# Designing a minibinder against an Activator of Hsp90 ATPase homologue

Our target was the Activator of Hsp90 ATPase homologue 1/2-like C-terminal domain-containing protein from Roseobacteraceae.

Target sequence: MSHTLSQSDTSVQPDYHARIFVPVSADLARRAIFDQMTDWWSHRVDRTKDGATVYFGNSHVRFVFEGKDQLHWRCVDAHMIIDGVPDTEEWQGTQLIWSIEETQDGTHIALTHKGLTDHLACHDVCCRGWQTYFETSLKAHLSGGTPTPETR

Starting binder: MSKEDRDLLIRHLKFAVKYQEMLETLAREIEASGGKDKMKMRDFQVVAQMKKNKLKAAINVVEEAEEEARTGKGKGKNQ

Backbone model:
Amino acid sequence: MSHTLSQSDTSVQPDYHARIFVPVSADLARRAIFDQMTDWWSHRVDRTKDGATVYFGNSHVRFVFEGKDQLHWRCVDAHMIIDGVPDTEEWQGTQLIWSIEETQDGTHIALTHKGLTDHLACHDVCCRGWQTYFETSLKAHLSGGTPTPETR
Amino acid sequence: MSKEDRDLLIRHLKFAVKYQEMLETLAREIEASGGKDKMKMRDFQVVAQMKKNKLKAAINVVEEAEEEARTGKGKGKNQ
């Protein structure tokens, strides 16, 4: 009798991760990520010295910036209204990890959302959000194009 | 805001957009000449585009307010 024991770890996917390349310096890329979120992510952002709260629709997420060069953003408060996702707080305790590496021709930017895995009910919606705001909007912002921040 | 004030604001914002376009063109020409500050010129060009985008957004806000005044009442007679 054999064995079809395939167990899966199949419900565990890696954290969201993506990379973009932009034709500008790491200094400008950093400024866009930290100080220009209203231009590429959402029109409503409250910045503090060590963190930010991003609002969109009736939702918000709040981060504390930690780690070397503040490149680790810990989500400390979340209220995310997503159809079909009753838990509004799934981002709490997750972390955005930024990597910014300049080359002679521009800058590579990577984002890992540690904890955004297929165990979260919001996974597919939030990954599509990052495709829109990180992979497309921020890239346009830093490439001379037109970013598409959330306006609600 | 009066119509004259909105027209003046839009006129100034449009001049600023043209100025940013001139800066973008200049930076592109310097970059194409092969100078050693190519990355700085790319940064300059992209920053000029960022500023242009913000100015265009401000123009849109003003134009939307003007449109609301025109379609909501006899806007064309405002002083």

All structures and binding effects here were computed, not measured.

## R42→K and M50→Y

We began on binder helix 2, where R42 touched target P23 and hydrogen-bonded to the D105 backbone, while M50 lay against target L28 and H141. With R42→K and M50→Y, predicted binding was weaker.

Lysine kept arginine's contacts. Tyrosine reached target D39, H141 and P147, but both it and binder V46 lost target L28, perhaps a costly loss of hydrophobic packing. The starting binder remained the current lead.

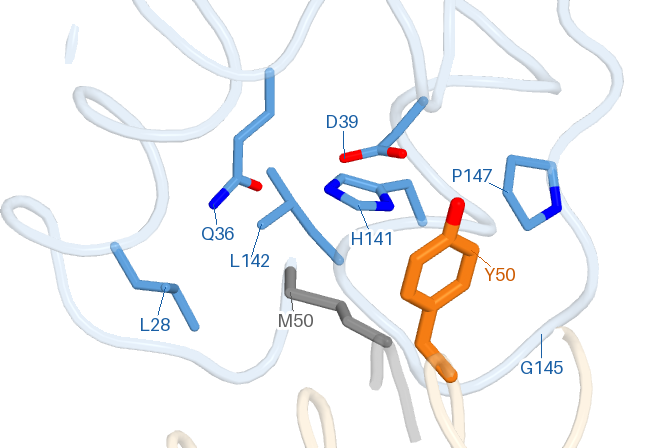
M50→Y near target L28, D39 and H141, with the old side chain gray, the new orange and target residues blue. Throughout, dashed lines are the polar contacts of just the one model drawn; the text goes by what most predictions agree on, which may be fewer bonds.

## M39→L, D43→P, Q49→F and K54→V

Binder M39 rested on the target loops around V24 and D105, and D43 hydrogen-bonded to target S25. Q49 touched target G144, and K54 formed a salt bridge with target D39. Changing all four was strongly disfavored by the calculation.

No reliable pose emerged. Proline may have distorted helix 2, and valine could not supply lysine's charge.

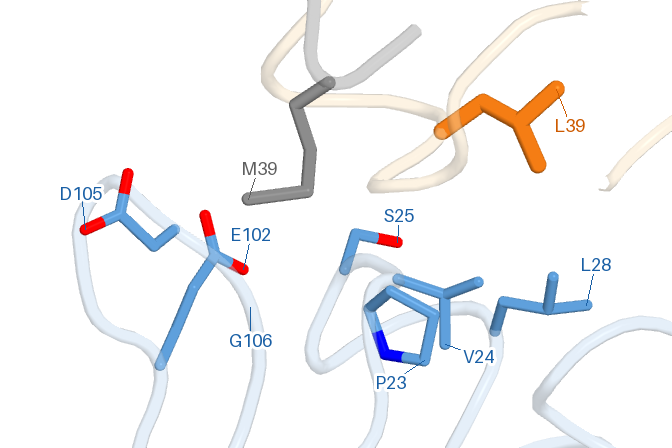
M39→L overlaid on the earlier pose, near target V24, S25 and D105.

## M39→F and N53→Q

M39→F put a ring beside those same loops, while N53→Q lengthened a side chain that hydrogen-bonded to the target G145 backbone. This design was predicted to bind far more tightly and became the current lead.

Phenylalanine added target E102, T103 and Q104 to methionine's contacts, whereas glutamine lost its predecessor's hydrogen bond. On binder helix 1, F15 gained target T38, and Y19 gained target Q36 and a hydrogen bond to D39. The broader interface probably explained the gain.

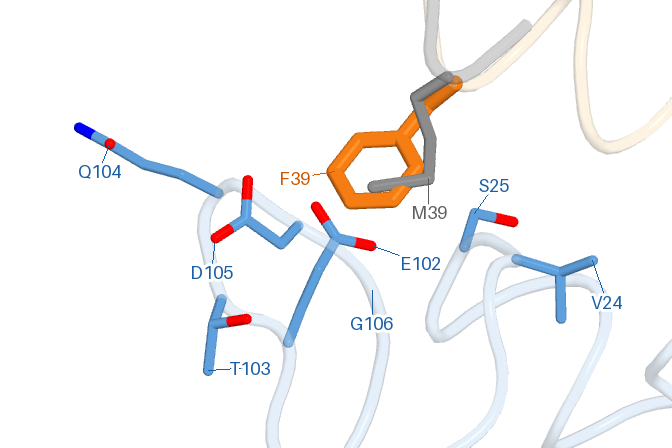
M39→F beside target V24, S25 and E102 through G106.

## V46→A, V47→S, Q49→L and M50→Y

In the middle of helix 2, binder V46, V47 and M50 covered the target patch around L28, with Q49 alongside at target G144. These four changes were predicted to be highly deleterious.

The binder could not be placed confidently. Shrinking both valines plausibly stripped away hydrophobic contact, though no change was tested alone.

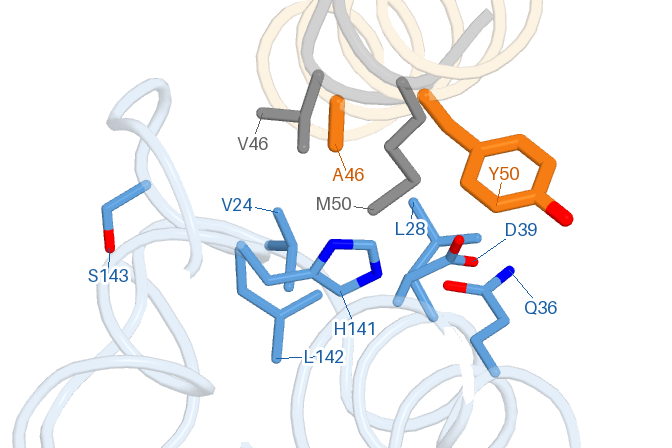
V46→A and M50→Y near target V24, L28, H141 and L142.

## D43→P and Q53→T

D43→P replaced the hydrogen-bond partner of target S25, and Q53→T replaced a residue that only grazed target G145 and T146. Predicted binding was much weaker.

The pose was uncertain, as with the earlier proline. Proline lacks the backbone NH that a helix uses, making it the likelier culprit.

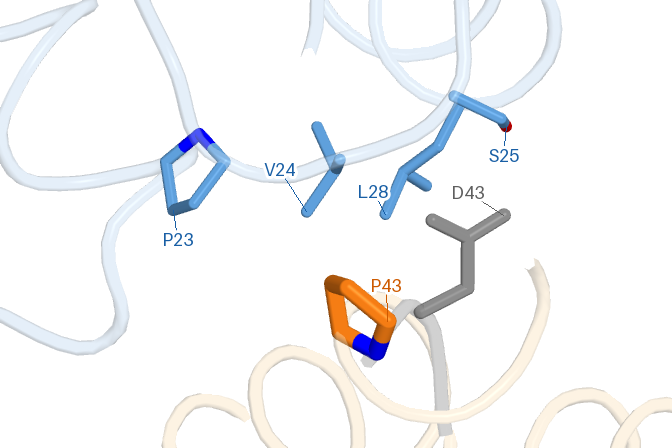
D43→P overlaid on the earlier pose, near target S25 and L28.

## F39→H and M50→I

Binder F39 spanned two target loops, and M50 touched target L28 and H141. The calculation strongly disfavored F39→H with M50→I.

Histidine made only a hydrogen bond to the target Q104 backbone, isoleucine kept only target H141, and the contacts gained by binder F15 and Y19 disappeared. One polar bond apparently could not repay so much packing.

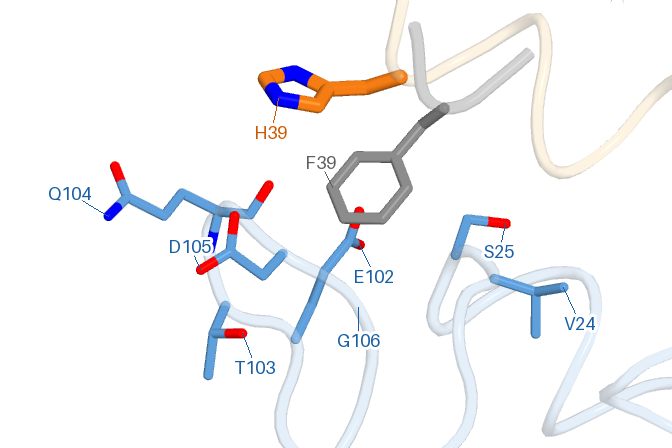
F39→H beside target V24, S25 and Q104.

## F39→M, D43→V, Q53→N and K77→R

F39→M and Q53→N restored starting residues beside target V24 and G145, respectively. D43→V removed the hydrogen-bond partner of target S25, and K77→R altered a loop residue without stable target contact. The combination was predicted to be beneficial, giving us a new current lead.

V43 packed against target V24 and L28, N53 regained its hydrogen bond, and binder H12 reached target H43, although M39 covered less than phenylalanine had. Since R77 made no lasting contact, the likeliest reason was that valine suited the hydrophobic patch better than a charged aspartate.

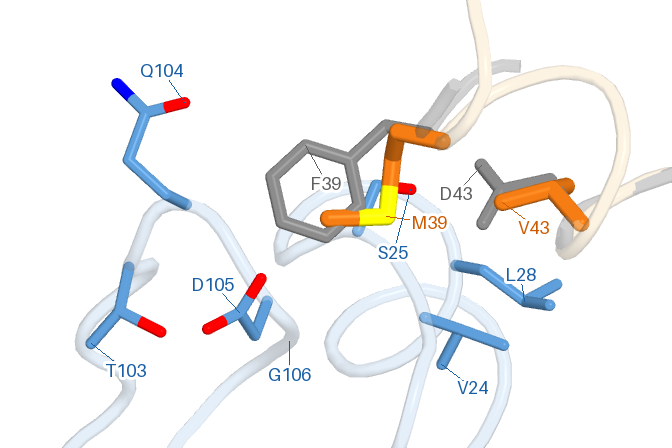
F39→M and D43→V near target V24, S25 and L28.

## F15→L, V47→I, Q49→I and M50→I

Binder F15, V47 and Q49 touched target T38, L28 and G144, respectively, while M50 spanned target L28, H141 and L142. With leucine at 15 and isoleucine at the others, the design was predicted to bind far more weakly.

I47 and I49 kept their partners, but L15 only brushed the target and I50 held just target H141. Binder R42 also lost its bond to target D105. Branched side chains may have lacked the reach of phenylalanine and methionine.

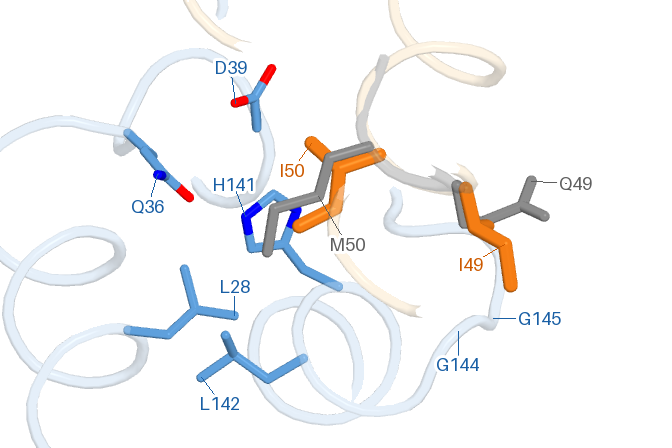
M50→I and Q49→I near target L28, H141 and G144.

## F15→H and Y19→N

On helix 1, F15 leaned on target T38, while Y19 packed against target Q36 and D39 and hydrogen-bonded to the latter. F15→H with Y19→N was predicted to be deleterious.

Both replacements scarcely reached the target. New contacts elsewhere, including binder M22 with target R31, seemingly did not compensate.

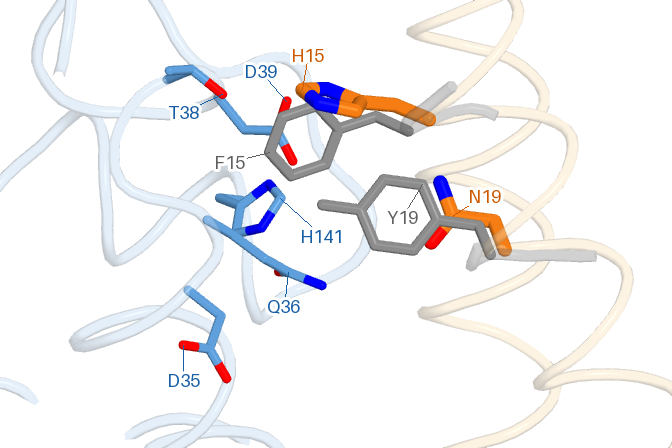
Y19→N and F15→H near target Q36, T38 and D39.

## Y19→F and R42→Y

Y19→F removed the hydroxyl available to target D39, and R42→Y replaced a residue hydrogen-bonded to the target backbone at P23 and D105. Predicted binding became far weaker.

No dependable pose was found. Losing hydrogen bonds on both helices was one possible cause, and a poorly fitting ring at 42 another.

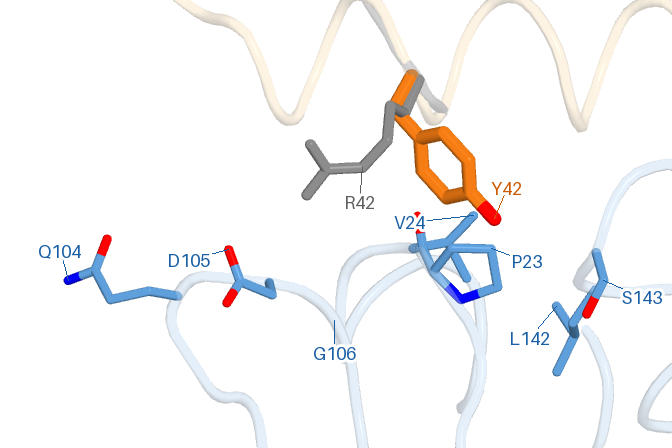
R42→Y overlaid on the earlier pose, near target P23 and D105.

## H12→I, V47→L, N53→D and K54→E

Binder H12, V47 and N53 met target H43, L28 and G145, respectively, and K54 bonded to target T38 and D39. Their joint replacement was heavily disfavored by the calculation.

The binder's placement was unresolved, but the two new carboxylates could have been repelled by target D39.

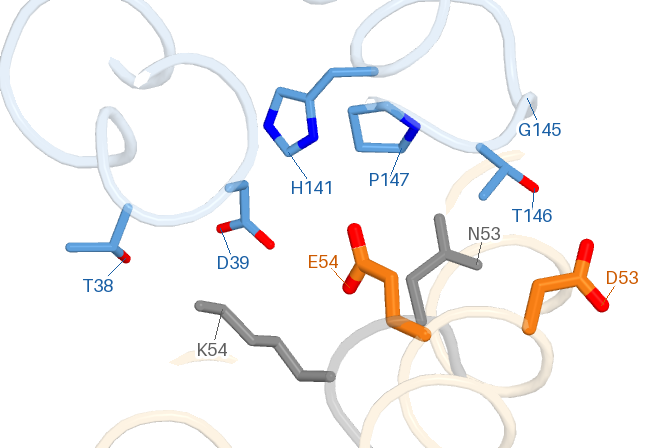
K54→E and N53→D overlaid on the earlier pose, near target D39 and G145.

## H12→N, M22→Y, M50→F and K54→N

Here asparagines replaced binder H12 and K54, the partners of target H43 and D39. Rings replaced M22, which skimmed target L28, R31 and Q36, and M50, on the L28 patch. This design was predicted to bind much more weakly.

Without a trustworthy pose, crowding and the missing salt bridge remained only guesses.

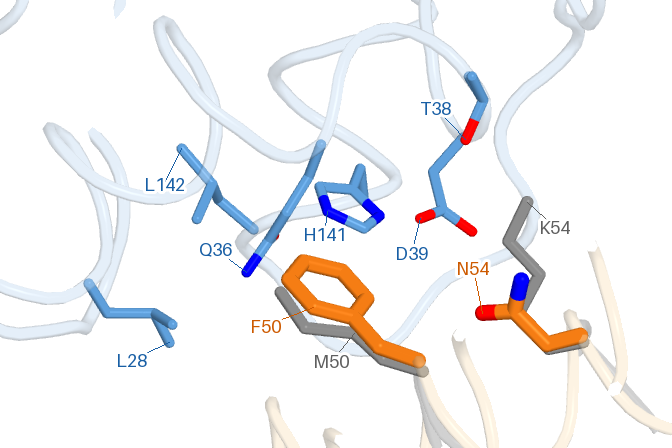
M50→F and K54→N overlaid on the earlier pose, near target L28, D39 and H141.

## Y19→I and V46→Q

Y19→I took the ring away from target Q36 and D39, while V46→Q changed a residue nestled against target V24, L142 and G144. The pair was predicted to be severely deleterious.

No convincing complex emerged. Glutamine's polar amide probably suited that largely nonpolar site poorly, and isoleucine could not reproduce tyrosine's hydrogen bond.

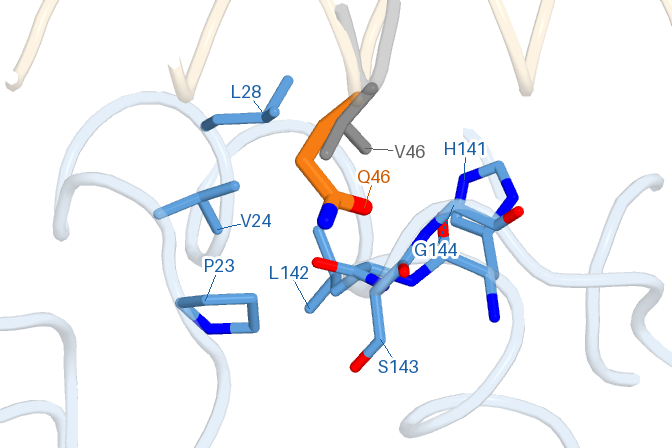
V46→Q overlaid on the earlier pose, near target V24, L142 and G144.

## H12→N, F15→Y, Y19→E and Q49→E

Binder H12, F15, Y19 and Q49 contacted target H43, T38, D39 and G144, respectively. The calculation disfavored this set of changes.

E49 kept its contact, but N12 lost its partner, Y15 made only glancing contact, and E19 sat close to target D39. Like-charge repulsion and looser helix 1 packing likely both contributed.

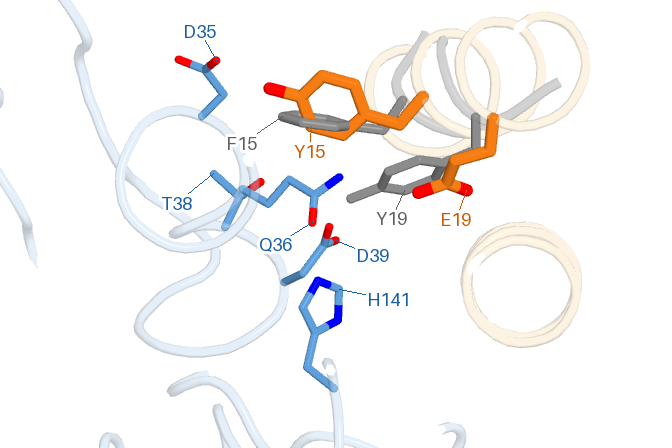
Y19→E and F15→Y near target T38 and D39.

## Y19→E, R42→E, V46→D and Q49→A

Acids replaced binder Y19, R42 and V46, whose partners included target D39, D105 and V24, respectively. Alanine replaced Q49 beside target G144. Predicted binding was far weaker.

The binder adopted a different pose, with E42 salt-bridged to target R31, D46 hydrogen-bonded to target S25, and E19 and A49 disengaged. The original site probably could not accommodate so much negative charge.

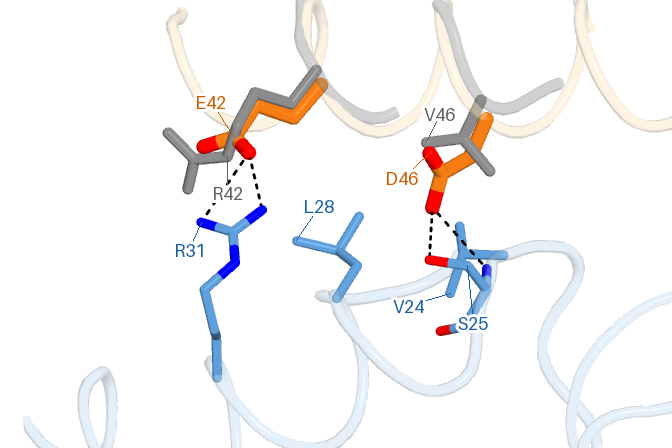
V46→D and R42→E near target S25 and R31, with the old binder overlaid on the new pose.

## D7→E, T25→E, V43→E and M50→Q

Binder D7 and T25 had no stable target contacts, whereas V43 and M50 both covered target L28. Three glutamates and a glutamine in their place were strongly disfavored by the calculation.

E43 kept valine's contacts and hydrogen-bonded to target S25. Q50 hydrogen-bonded to target H141 but lost L28 and L142, and helix 1 let go of target H43. Extra hydrogen bonds again seemed a poor trade for packing.

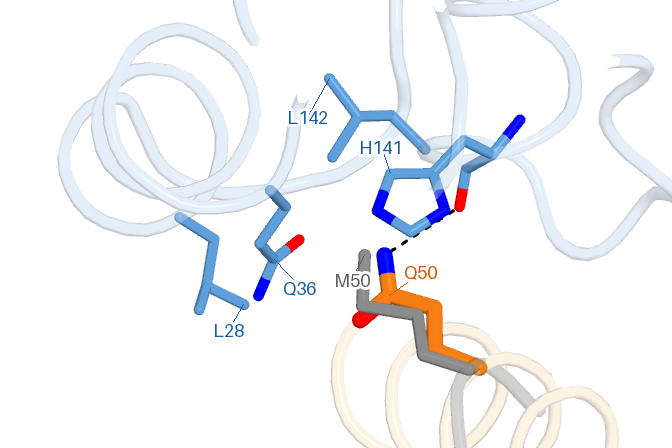
M50→Q near target L28, H141 and L142.

## What the predictions favored

The best design came from F39→M, D43→V, Q53→N and K77→R. It differed from the start only by D43→V and K77→R, yet was predicted to bind far more tightly, with a confidently modelled interface.

Final sequence: MSKEDRDLLIRHLKFAVKYQEMLETLAREIEASGGKDKMKMRVFQVVAQMKKNKLKAAINVVEEAEEEARTGKGKGRNQ

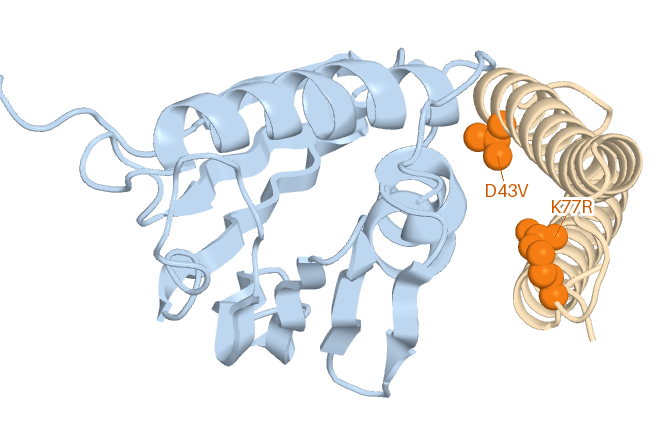
The final complex, with the target pale blue, the binder pale orange and side chains changed from the start as orange spheres.

So what did this target want? The predictions favored a nonpolar face on helix 2, with valines at 43, 46 and 47 and a flexible methionine at 50 covering target V24, L28 and L142. Binder position 39 accepted methionine or phenylalanine.

Around that core, they favored R42 and N53 bonding to the target backbone, and Y19 and K54 engaging target D39. Helix 1 added F15 against target T38, and L8, R11 and H12 at target H43.

Because changes always came in groups, the warnings were inferences. The predictions argued against proline in helix 2, polar residues on the hydrophobic patch, rings or branching at binder position 50, smaller residues at 15 and 19, and acids facing target D39.